How can an antibody grip a surface where greasy and charged groups lie side by side? The site in question, on a chromosome segregation ATPase from Nostocales, has strands bearing leucine, phenylalanine, serine and glutamine, with acids and arginines on nearby loops and helices. A binder must cover some of this surface while compensating the polar groups that it takes out of water. All structures and binding outcomes here are predictions from modeled complexes, and none is measured.

Target sequence: MQTPESEKTQPQITQSVNGNWYLVSVRAKKRDFFLKYLKLAITQNKLQDLIVAIEIPQASVYEDFVLLNLSNFKAARSELQKIENFQSIERQPLNPEQVSRMLGMV

Starting antibody Fv: VH: QVQLQESGPGLVKPSETLSLTCTVSGFSKKLLFLHWVRQAPGKGLEWLGVILSDGFTRYNTPFTSRLTISVDTSKNQFSLKLSSVTAADTAVYYCARSKGKLPFHWGQGTLVTVSS VL: EIVLTQSPDFQSVTPKEKVTITCRASQSVDKYLHWYQQKPDQSPKLLIKHASTLESGIPSRFSGSGSGTDFTLTINSLEAEDAATYYCQQSDSWPRTFGQGTKLEIK

Modelled complex:
């Protein structure tokens, strides 16, 4: 019954409830394609509990990056490496100040 | 290709602050990881720290009290300041850039000698 | 901090021989290990990225292998111009770290 909650788990970027925020690098100019295939993989492989939320920084300097809220980094990285146009994900999560800055909240 | 160029004085007196600037092509368009690395004569490579082009910093533990890395996006530059230097800080200093976990693209390096 | 230990520290090599340099990480770095060549008075030059991917413009006599903790750089049929110091570098975690280097000389 609780299927879309992962899409609504980020009302406050600085207050992650279920996971940590990670910086994901994607291939240049391929962010929209990456997001398309990521969302498809989440649905097809039932990854909603693993990849809890997606945030897309709007400033142009972040155009090749995505923020992901992950419940398990190792498992998520294994799945993300299969997604077309994925490049890398930093192992250490972002702190709340970084997340707020990237999303234009400060 | 991407180019980086270090600049700054080659001689610094003990107890003073070592200050270097790196100019980076294409800097203001995308988030970059901007690194400082040094190499003492006859020694290996030592990572000093990083600044993301949006201002976030992370320093290698031995340098947290002495090192400041800053960025000026309007000039396509980032800078290193290392305070209270000694002869042990004599090294070739490299700037470098990366995107995420990709390999480094290196500047040419500049020798800084700490001597009275 | 992830420590990278290279072997050997130094090797004197005859041209045309095969050279193997190893890099061992104190914990897994997955595939995020890179190899650089550094000649005297020059900046490091990327040879191999992500353990095994040859960088564009690098001669095919260079190859890399490994994942996790054990990595190898191989030079098949050494050339005189390959005399240099070789470094492995991990980019899996902070701080980024380098191996101590392997110096190759030509006999």
């Amino acid at each position: 019954m609780q299927t879309p909650e992962s899409e609504k788990t980020q009302p406050q970027i600085t207050q992650s409830v279920n996971g940590n925020w990670y910086l994901v690098s994607v291939r240049a100019k391929k962010r929209d394609f990456f997001l398309k295939y990521l969302k498809l993989a989440i649905t097809q492989n039932k990854l909603q509990d693993l990849i809890v939320a997606i945030e897309i920084p709007q400033a142009s300097v972040y155009e090749d990056f995505v923020l992901l809220n992950l419940s398990n980094f190792k498992a998520a990285r294994s799945e993300l490496q299969k997604i077309e146009n994925f490049q890398s994900i930093e192992r250490q999560p972002l702190n709340p100040e970084q997340v707020s800055r990237m999303l234009g909240m400060v | 290709q991407v180019q980086l160029q270090e600049s700054g004085p080659g001689l610094v007196k003990p107890s003073e602050t070592l200050s270097l600037t790196c100019t980076v092509s294409g800097f203001s368009k995308k988030l970059l990881f901007l690194h400082w690395v040094r190499q003492a004569p006859g020694k290996g490579l030592e990572w000093l720290g990083v600044i993301l082009s949006d201002g976030f910093t992370r320093y290698n533990t031995p340098f947290t009290s002495r090192l400041t890395i800053s960025v000026d996006t309007s000039k396509n530059q980032f800078s290193l300041k290392l305070s209270s230097v000694t002869a042990a800080d004599t090294a070739v200093y490299y700037c470098a850039r990366s995107k995420g976990k990709l390999p480094f693209h290196w500047g040419q390096g500049t020798l800084v000698t700490v001597s009275s | 901090e992830i420590v990278l230990t290279q072997s050997p520290d130094f090797q004197s090599v005859t041209p045309k021989e095969k050279v193997t340099i190893t890099c061992r990480a104190s914990q897994s770095v997955d595939k995020y290990l890179h190899w650089y060549q550094q000649k005297p008075d020059q900046s490091p030059k990327l040879l191999i990225k992500h353990a095994s991917t040859l960088e564009s413009g690098i001669p095919s006599r260079f190859s890399g292998s490994g994942s996790g903790t054990d990595f190898t750089l191989t030079i098949n049929s050494l050339e005189a111009e390959d005399a240099a110091t070789y470094y492995c570098q991990q980019s899996d975690s902070w701080p980024r770290t380098f191996g101590q280097g392997t110096k190759l000389e030509i006999k």

Binder residues carry H: for the heavy chain or L: for the light chain, target residues have no prefix, and numbering is sequential along each chain. Each variant is made from the best design so far, called the parent, and compared with it.

Does H:F33H make the binder–target association less stable?

Prediction: Yes, much less stable. In the parent, this CDR-H1 phenylalanine lies against L23 and E90. With histidine, the complex has no reliable modeled arrangement. Histidine is also a flat ring, but smaller and more polar, which suggests that nonpolar surface matters beside L23. The parent stays.

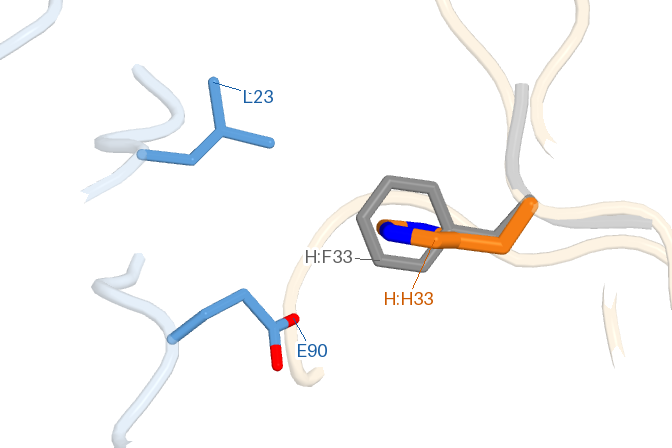
H:F33H is overlaid on the parent's pose near L23 and E90, with the old side chain gray, the new one orange and target residues blue. Dashes in these pictures mark polar contacts in a single prediction; the description keeps to bonds found in a majority of the models.

What is the binding outcome of L:R96K?

Prediction: A large reduction. The CDR-L3 arginine forms a salt bridge with E90, and the lysine variant cannot be placed on the target with confidence. Since the charge is unchanged, the likely loss is the reach and flat, multipoint hydrogen bonding of the guanidinium group. Arginine is kept.

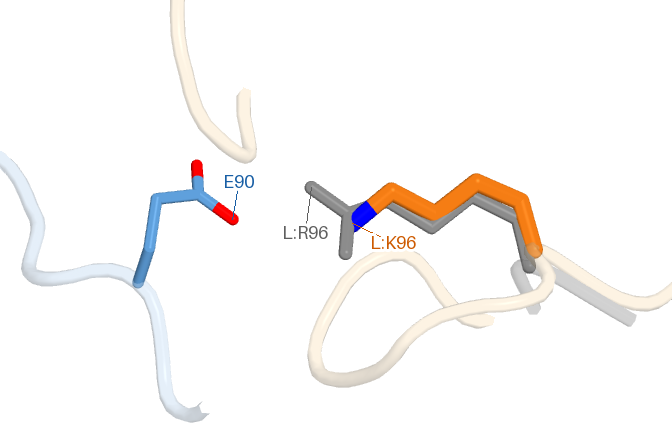
L:R96K is shown with target residue E90.

Relative to the parent, is the H:F56V variant a tighter or a looser binder?

Prediction: Far looser, so it is discarded. H:F56 in CDR-H2 rests against Q98 on a target helix. Valine is probably too short to replace the broad face of the ring, although the variant's pose is too uncertain to show this.

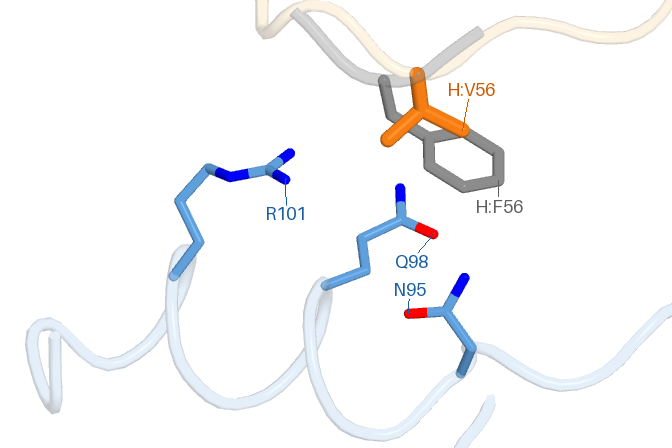
H:F56V is shown with N95, Q98 and R101.

Can you tell whether the H:L31V variant binds more tightly or more loosely than the parent?

Prediction: Much more loosely. H:L31 in CDR-H1 nestles against Y62 and F65 while its backbone hydrogen bonds to that of V61. Valine yields no dependable complex. It is hydrophobic too, but shorter and branched next to the backbone, so it may be unable to reach the rings while preserving that bond. Leucine stays.

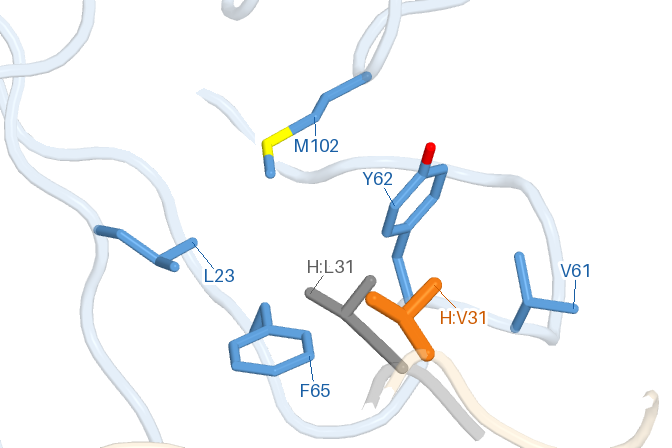
H:L31V is shown with L23, V61, Y62, F65 and M102.

Does L:S28Q make the association less stable?

Prediction: No, stability is about the same. Serine at this CDR-L1 position only grazes R91, and glutamine does likewise. Exchanging neutral polar groups at the rim appears to matter little, and the parent is retained.

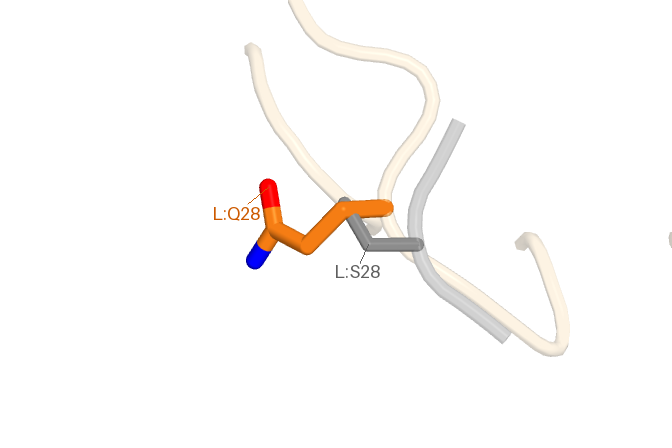
L:S28Q is shown with no target residue close enough to be drawn.

What does H:K99S do to binding?

Prediction: No meaningful shift. The CDR-H3 lysine forms a salt bridge with D64, hydrogen bonds to the V26 backbone and leans on F65, whereas serine merely brushes F65. Elsewhere, L:S93 gains a hydrogen bond to Q92, and packing on E90 passes from H:F33 to L:W94. These adjustments may compensate, or the lysine's bonds may only just repay the cost of removing its water. The mutation is not carried forward.

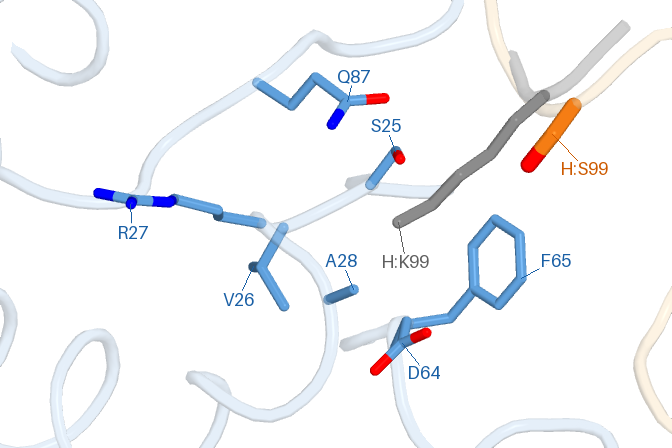
H:K99S is shown with S25, V26, R27, A28, D64, F65 and Q87.

Is the H:F33K variant a tighter or a looser binder than the parent?

Prediction: Far looser. The ring that contacts L23 and E90 is gone, and no convincing pose emerges. Lysine could in principle pair with E90, but a flexible, charged chain seems a poor substitute beside L23. Phenylalanine stays.

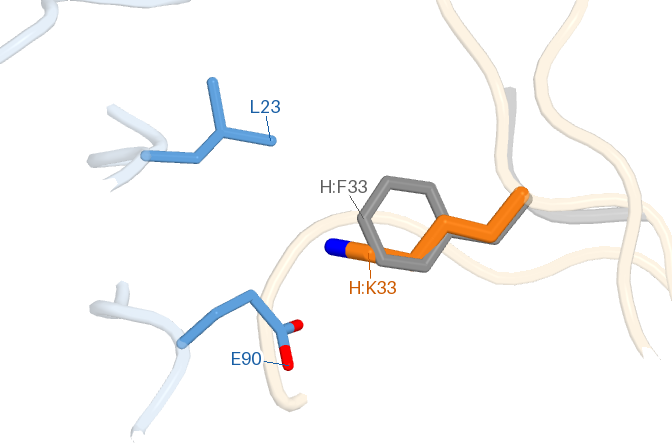
H:F33K is overlaid on the parent's pose near L23 and E90.

Would you expect the H:F33D variant to bind more tightly or more loosely than the parent?

Prediction: Much more loosely, again without a reliable pose. Aspartate offers L23 little nonpolar surface and would bring a negative charge near E90. Since histidine and lysine also fare badly, loss of the phenyl ring is the simplest shared explanation. The parent is unchanged.

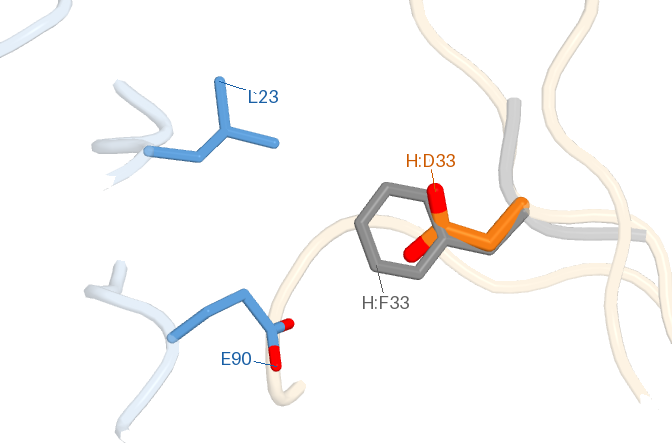
H:F33D is overlaid on the parent's pose near L23 and E90.

Does H:G100P make the association less stable?

Prediction: No, it becomes more stable. Glycine in CDR-H3 makes only glancing contact with S88 and E90, while proline packs against F65. Proline adds a compact nonpolar ring and restricts the backbone, so it may both improve the fit and reduce the cost of ordering the loop. This variant becomes the parent.

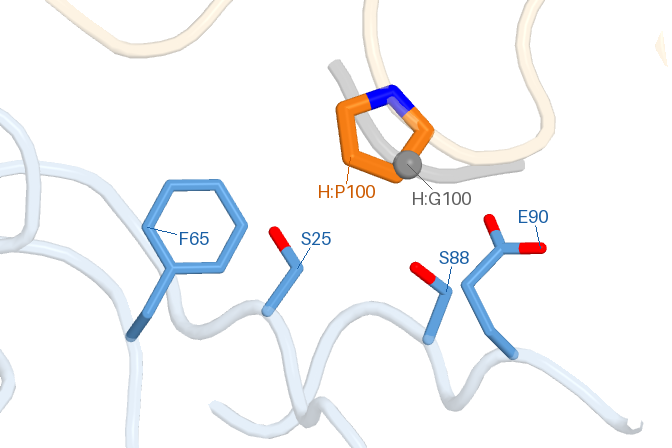
H:G100P is shown with S25, F65, S88 and E90.

What is the binding outcome of H:L32Q?

Prediction: A large improvement. Neither leucine nor glutamine makes steady contact with the target, so the contacts do not explain it. The position lies between H:L31 and H:F33 and might influence how CDR-H1 presents them, but that is conjecture. The parent now carries H:L32Q/G100P.

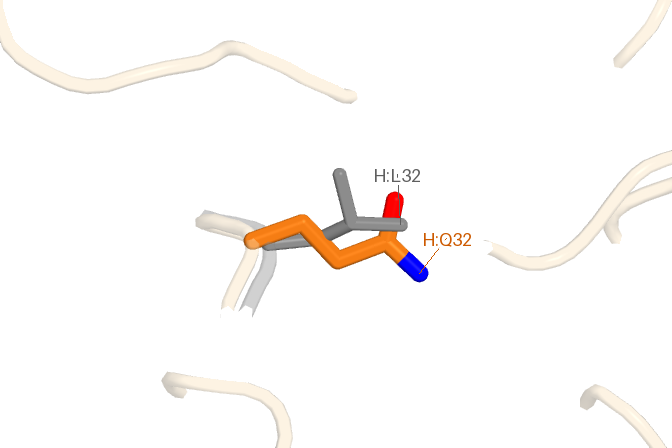
H:L32Q is shown with no target residue close enough to be drawn.

Relative to this parent, is the H:P100Y variant tighter or looser?

Prediction: Far looser. Proline here sits against S25 and F65. Tyrosine keeps those contacts, reaches L23 and hydrogen bonds to the side chain and backbone of E90. H:D54 also gains packing on R101, L:Y32 gains packing on S88, and L:S93 hydrogen bonds to R91. However, H:K30 stops packing on E63 and D64, as does H:F33 on E90. The bulky ring may displace CDR-H1 while giving up proline's restraint, at a cost that the added contacts do not cover. Proline stays.

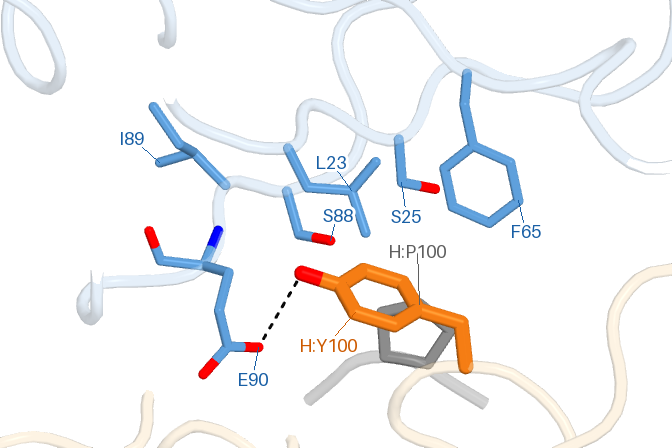
H:P100Y is shown with L23, S25, F65, S88, I89 and E90.

Can you say whether the H:P100E variant binds more tightly or more loosely than the parent?

Prediction: Much more loosely, with no trustworthy pose. Glutamate replaces the compact ring against S25 and F65 with a flexible acid near E90. A floppier loop, charge burial and repulsion are all plausible costs. The variant is set aside.

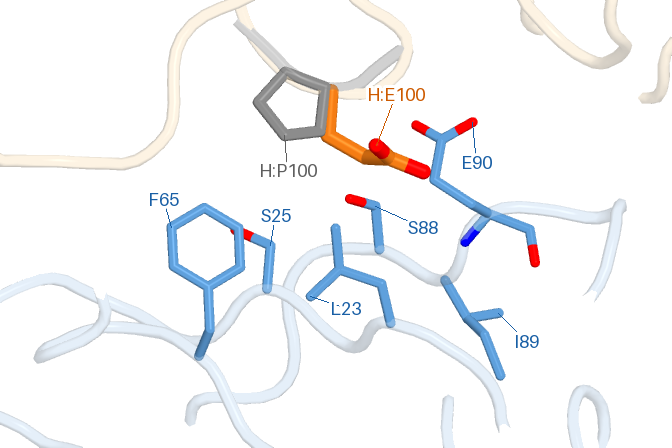
H:P100E is overlaid on the parent's pose near L23, S25, F65, S88, I89 and E90.

Does H:F56Y make the association less stable?

Prediction: Yes, it becomes less stable. Tyrosine rests on Q98 as phenylalanine does. Elsewhere, H:L31 gains packing on V61 and L:W94 loses its hydrogen bond to E90. The added hydroxyl may shift how the binder sits, though the local contact does not explain the decline. Phenylalanine is kept.

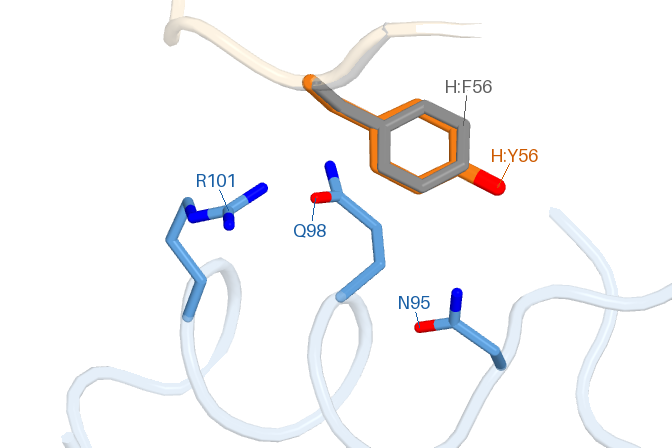
H:F56Y is shown with N95, Q98 and R101.

What does H:K101P do to binding?

Prediction: It improves it. The CDR-H3 lysine lies along S88 and E90, whereas proline meets Q87. Neighboring H:P100 trades its packing on S25 and F65 for a backbone hydrogen bond to S25, and L:D30 comes against R77. Consecutive prolines may hold the loop in a suitable shape. Removing a positive charge that lies near R77 in the starting design may also help. H:L32Q/G100P/K101P becomes the parent.

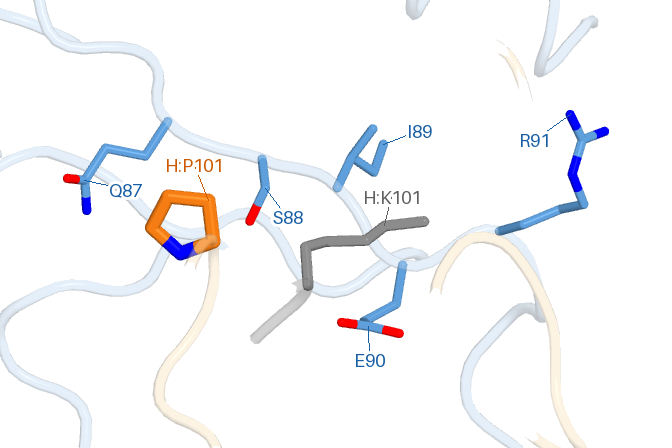
H:K101P is shown with Q87, S88, I89, E90 and R91.

Is the L:W94L variant a tighter or a looser binder than the parent?

Prediction: Looser. The CDR-L3 tryptophan lies against Q92 and hydrogen bonds to it through its own backbone, while leucine hardly reaches it. New packing of H:R58 on Q92 and L:S93 on R91 apparently cannot replace the broad indole, which may also help position the backbone. Tryptophan stays.

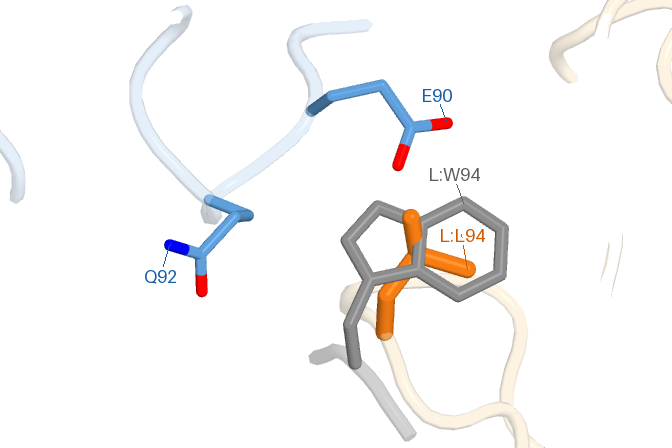
L:W94L is shown with E90 and Q92.

On the present parent, would you expect H:F33D to make binding tighter or looser?

Prediction: Much looser. H:F33 now packs only on E90, yet aspartate again leaves the complex without a credible pose. The ring seems to remain necessary despite the mutations around it, and it is retained.

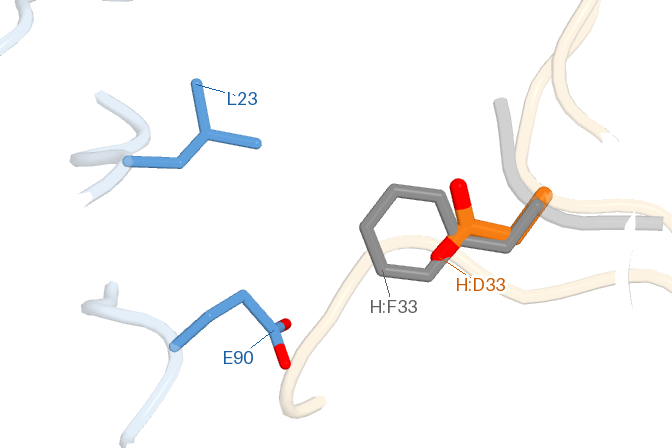
H:F33D is overlaid on this parent's pose near L23 and E90.

Does the reversion H:P100G make the association less stable?

Prediction: Yes, much less stable. Glycine loses the backbone hydrogen bond to S25 and only skims E90. H:P101 stops packing on Q87, and L:W94 loses its backbone bond to Q92, although H:F33 regains L23 and H:K99 hydrogen bonds to S25 and the V26 backbone. Glycine has the same backbone carbonyl as proline, so the lost bond points to a change in loop shape or mobility. Proline stays.

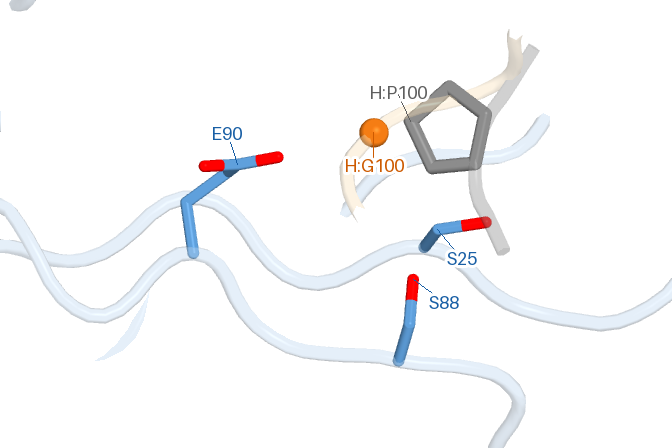
H:P100G is shown with S25, S88 and E90.

What is the binding outcome of H:R58M?

Prediction: A reduction. The CDR-H2 arginine lightly touches Q92 and P93. Methionine makes no lasting target contact, and the backbone hydrogen bond from L:W94 to Q92 disappears. Arginine may therefore support the light chain's contact indirectly, and it is kept.

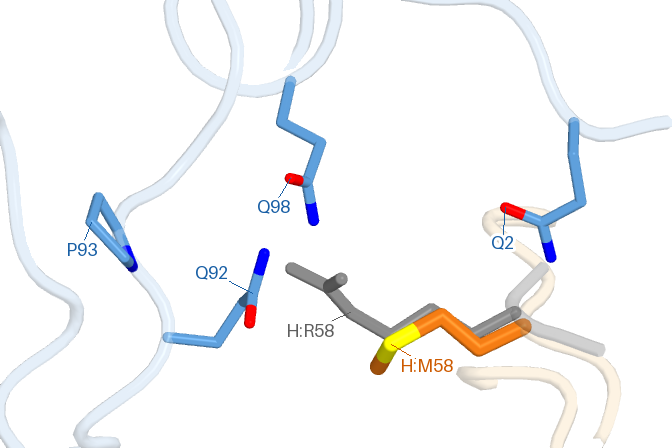
H:R58M is shown with Q2, Q92, P93 and Q98.

The best design overall carries H:L32Q/G100P/K101P. It is predicted to bind far better than the starting Fv, and its interface is modeled with confidence.

Final sequence: VH: QVQLQESGPGLVKPSETLSLTCTVSGFSKKLQFLHWVRQAPGKGLEWLGVILSDGFTRYNTPFTSRLTISVDTSKNQFSLKLSSVTAADTAVYYCARSKPPLPFHWGQGTLVTVSS VL: EIVLTQSPDFQSVTPKEKVTITCRASQSVDKYLHWYQQKPDQSPKLLIKHASTLESGIPSRFSGSGSGTDFTLTINSLEAEDAATYYCQQSDSWPRTFGQGTKLEIK

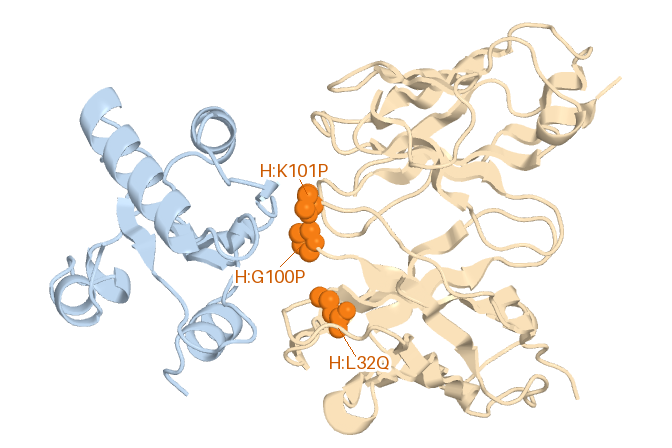
The whole final complex is shown with the target pale blue, the binder pale orange and the side chains that differ from the start as orange spheres.

For this target, the predictions favor nonpolar side chains of particular shapes: leucine at H:31 against Y62 and F65, phenylalanine at H:33 beside E90, phenylalanine at H:56 on Q98, and tryptophan at L:94 on Q92. In CDR-H3 they favor compact, restrained prolines at H:100 and H:101, facing the strand residues S25 and Q87. They also prefer glutamine to leucine at H:32 and arginine to methionine at H:58, despite little or no direct contact.

Complementary charges complete the modeled interface. E90 pairs with L:R96, where lysine is no substitute. H:K30 forms salt bridges with E63 and D64, L:D92 does so with R77 and R91, and H:D54 hydrogen bonds to Y62 and, through its backbone, to R101, though no variant tests these residues.

The predictions argue against polar or charged replacements at H:33, smaller side chains at H:31, H:56 or L:94, an added hydroxyl at H:56, and flexible, bulky or acidic residues at H:100. They tolerate glutamine at L:28 and serine at H:99 in the starting design. Overall, they appear to reward close fit and a well-shaped CDR-H3 more than extra contacts.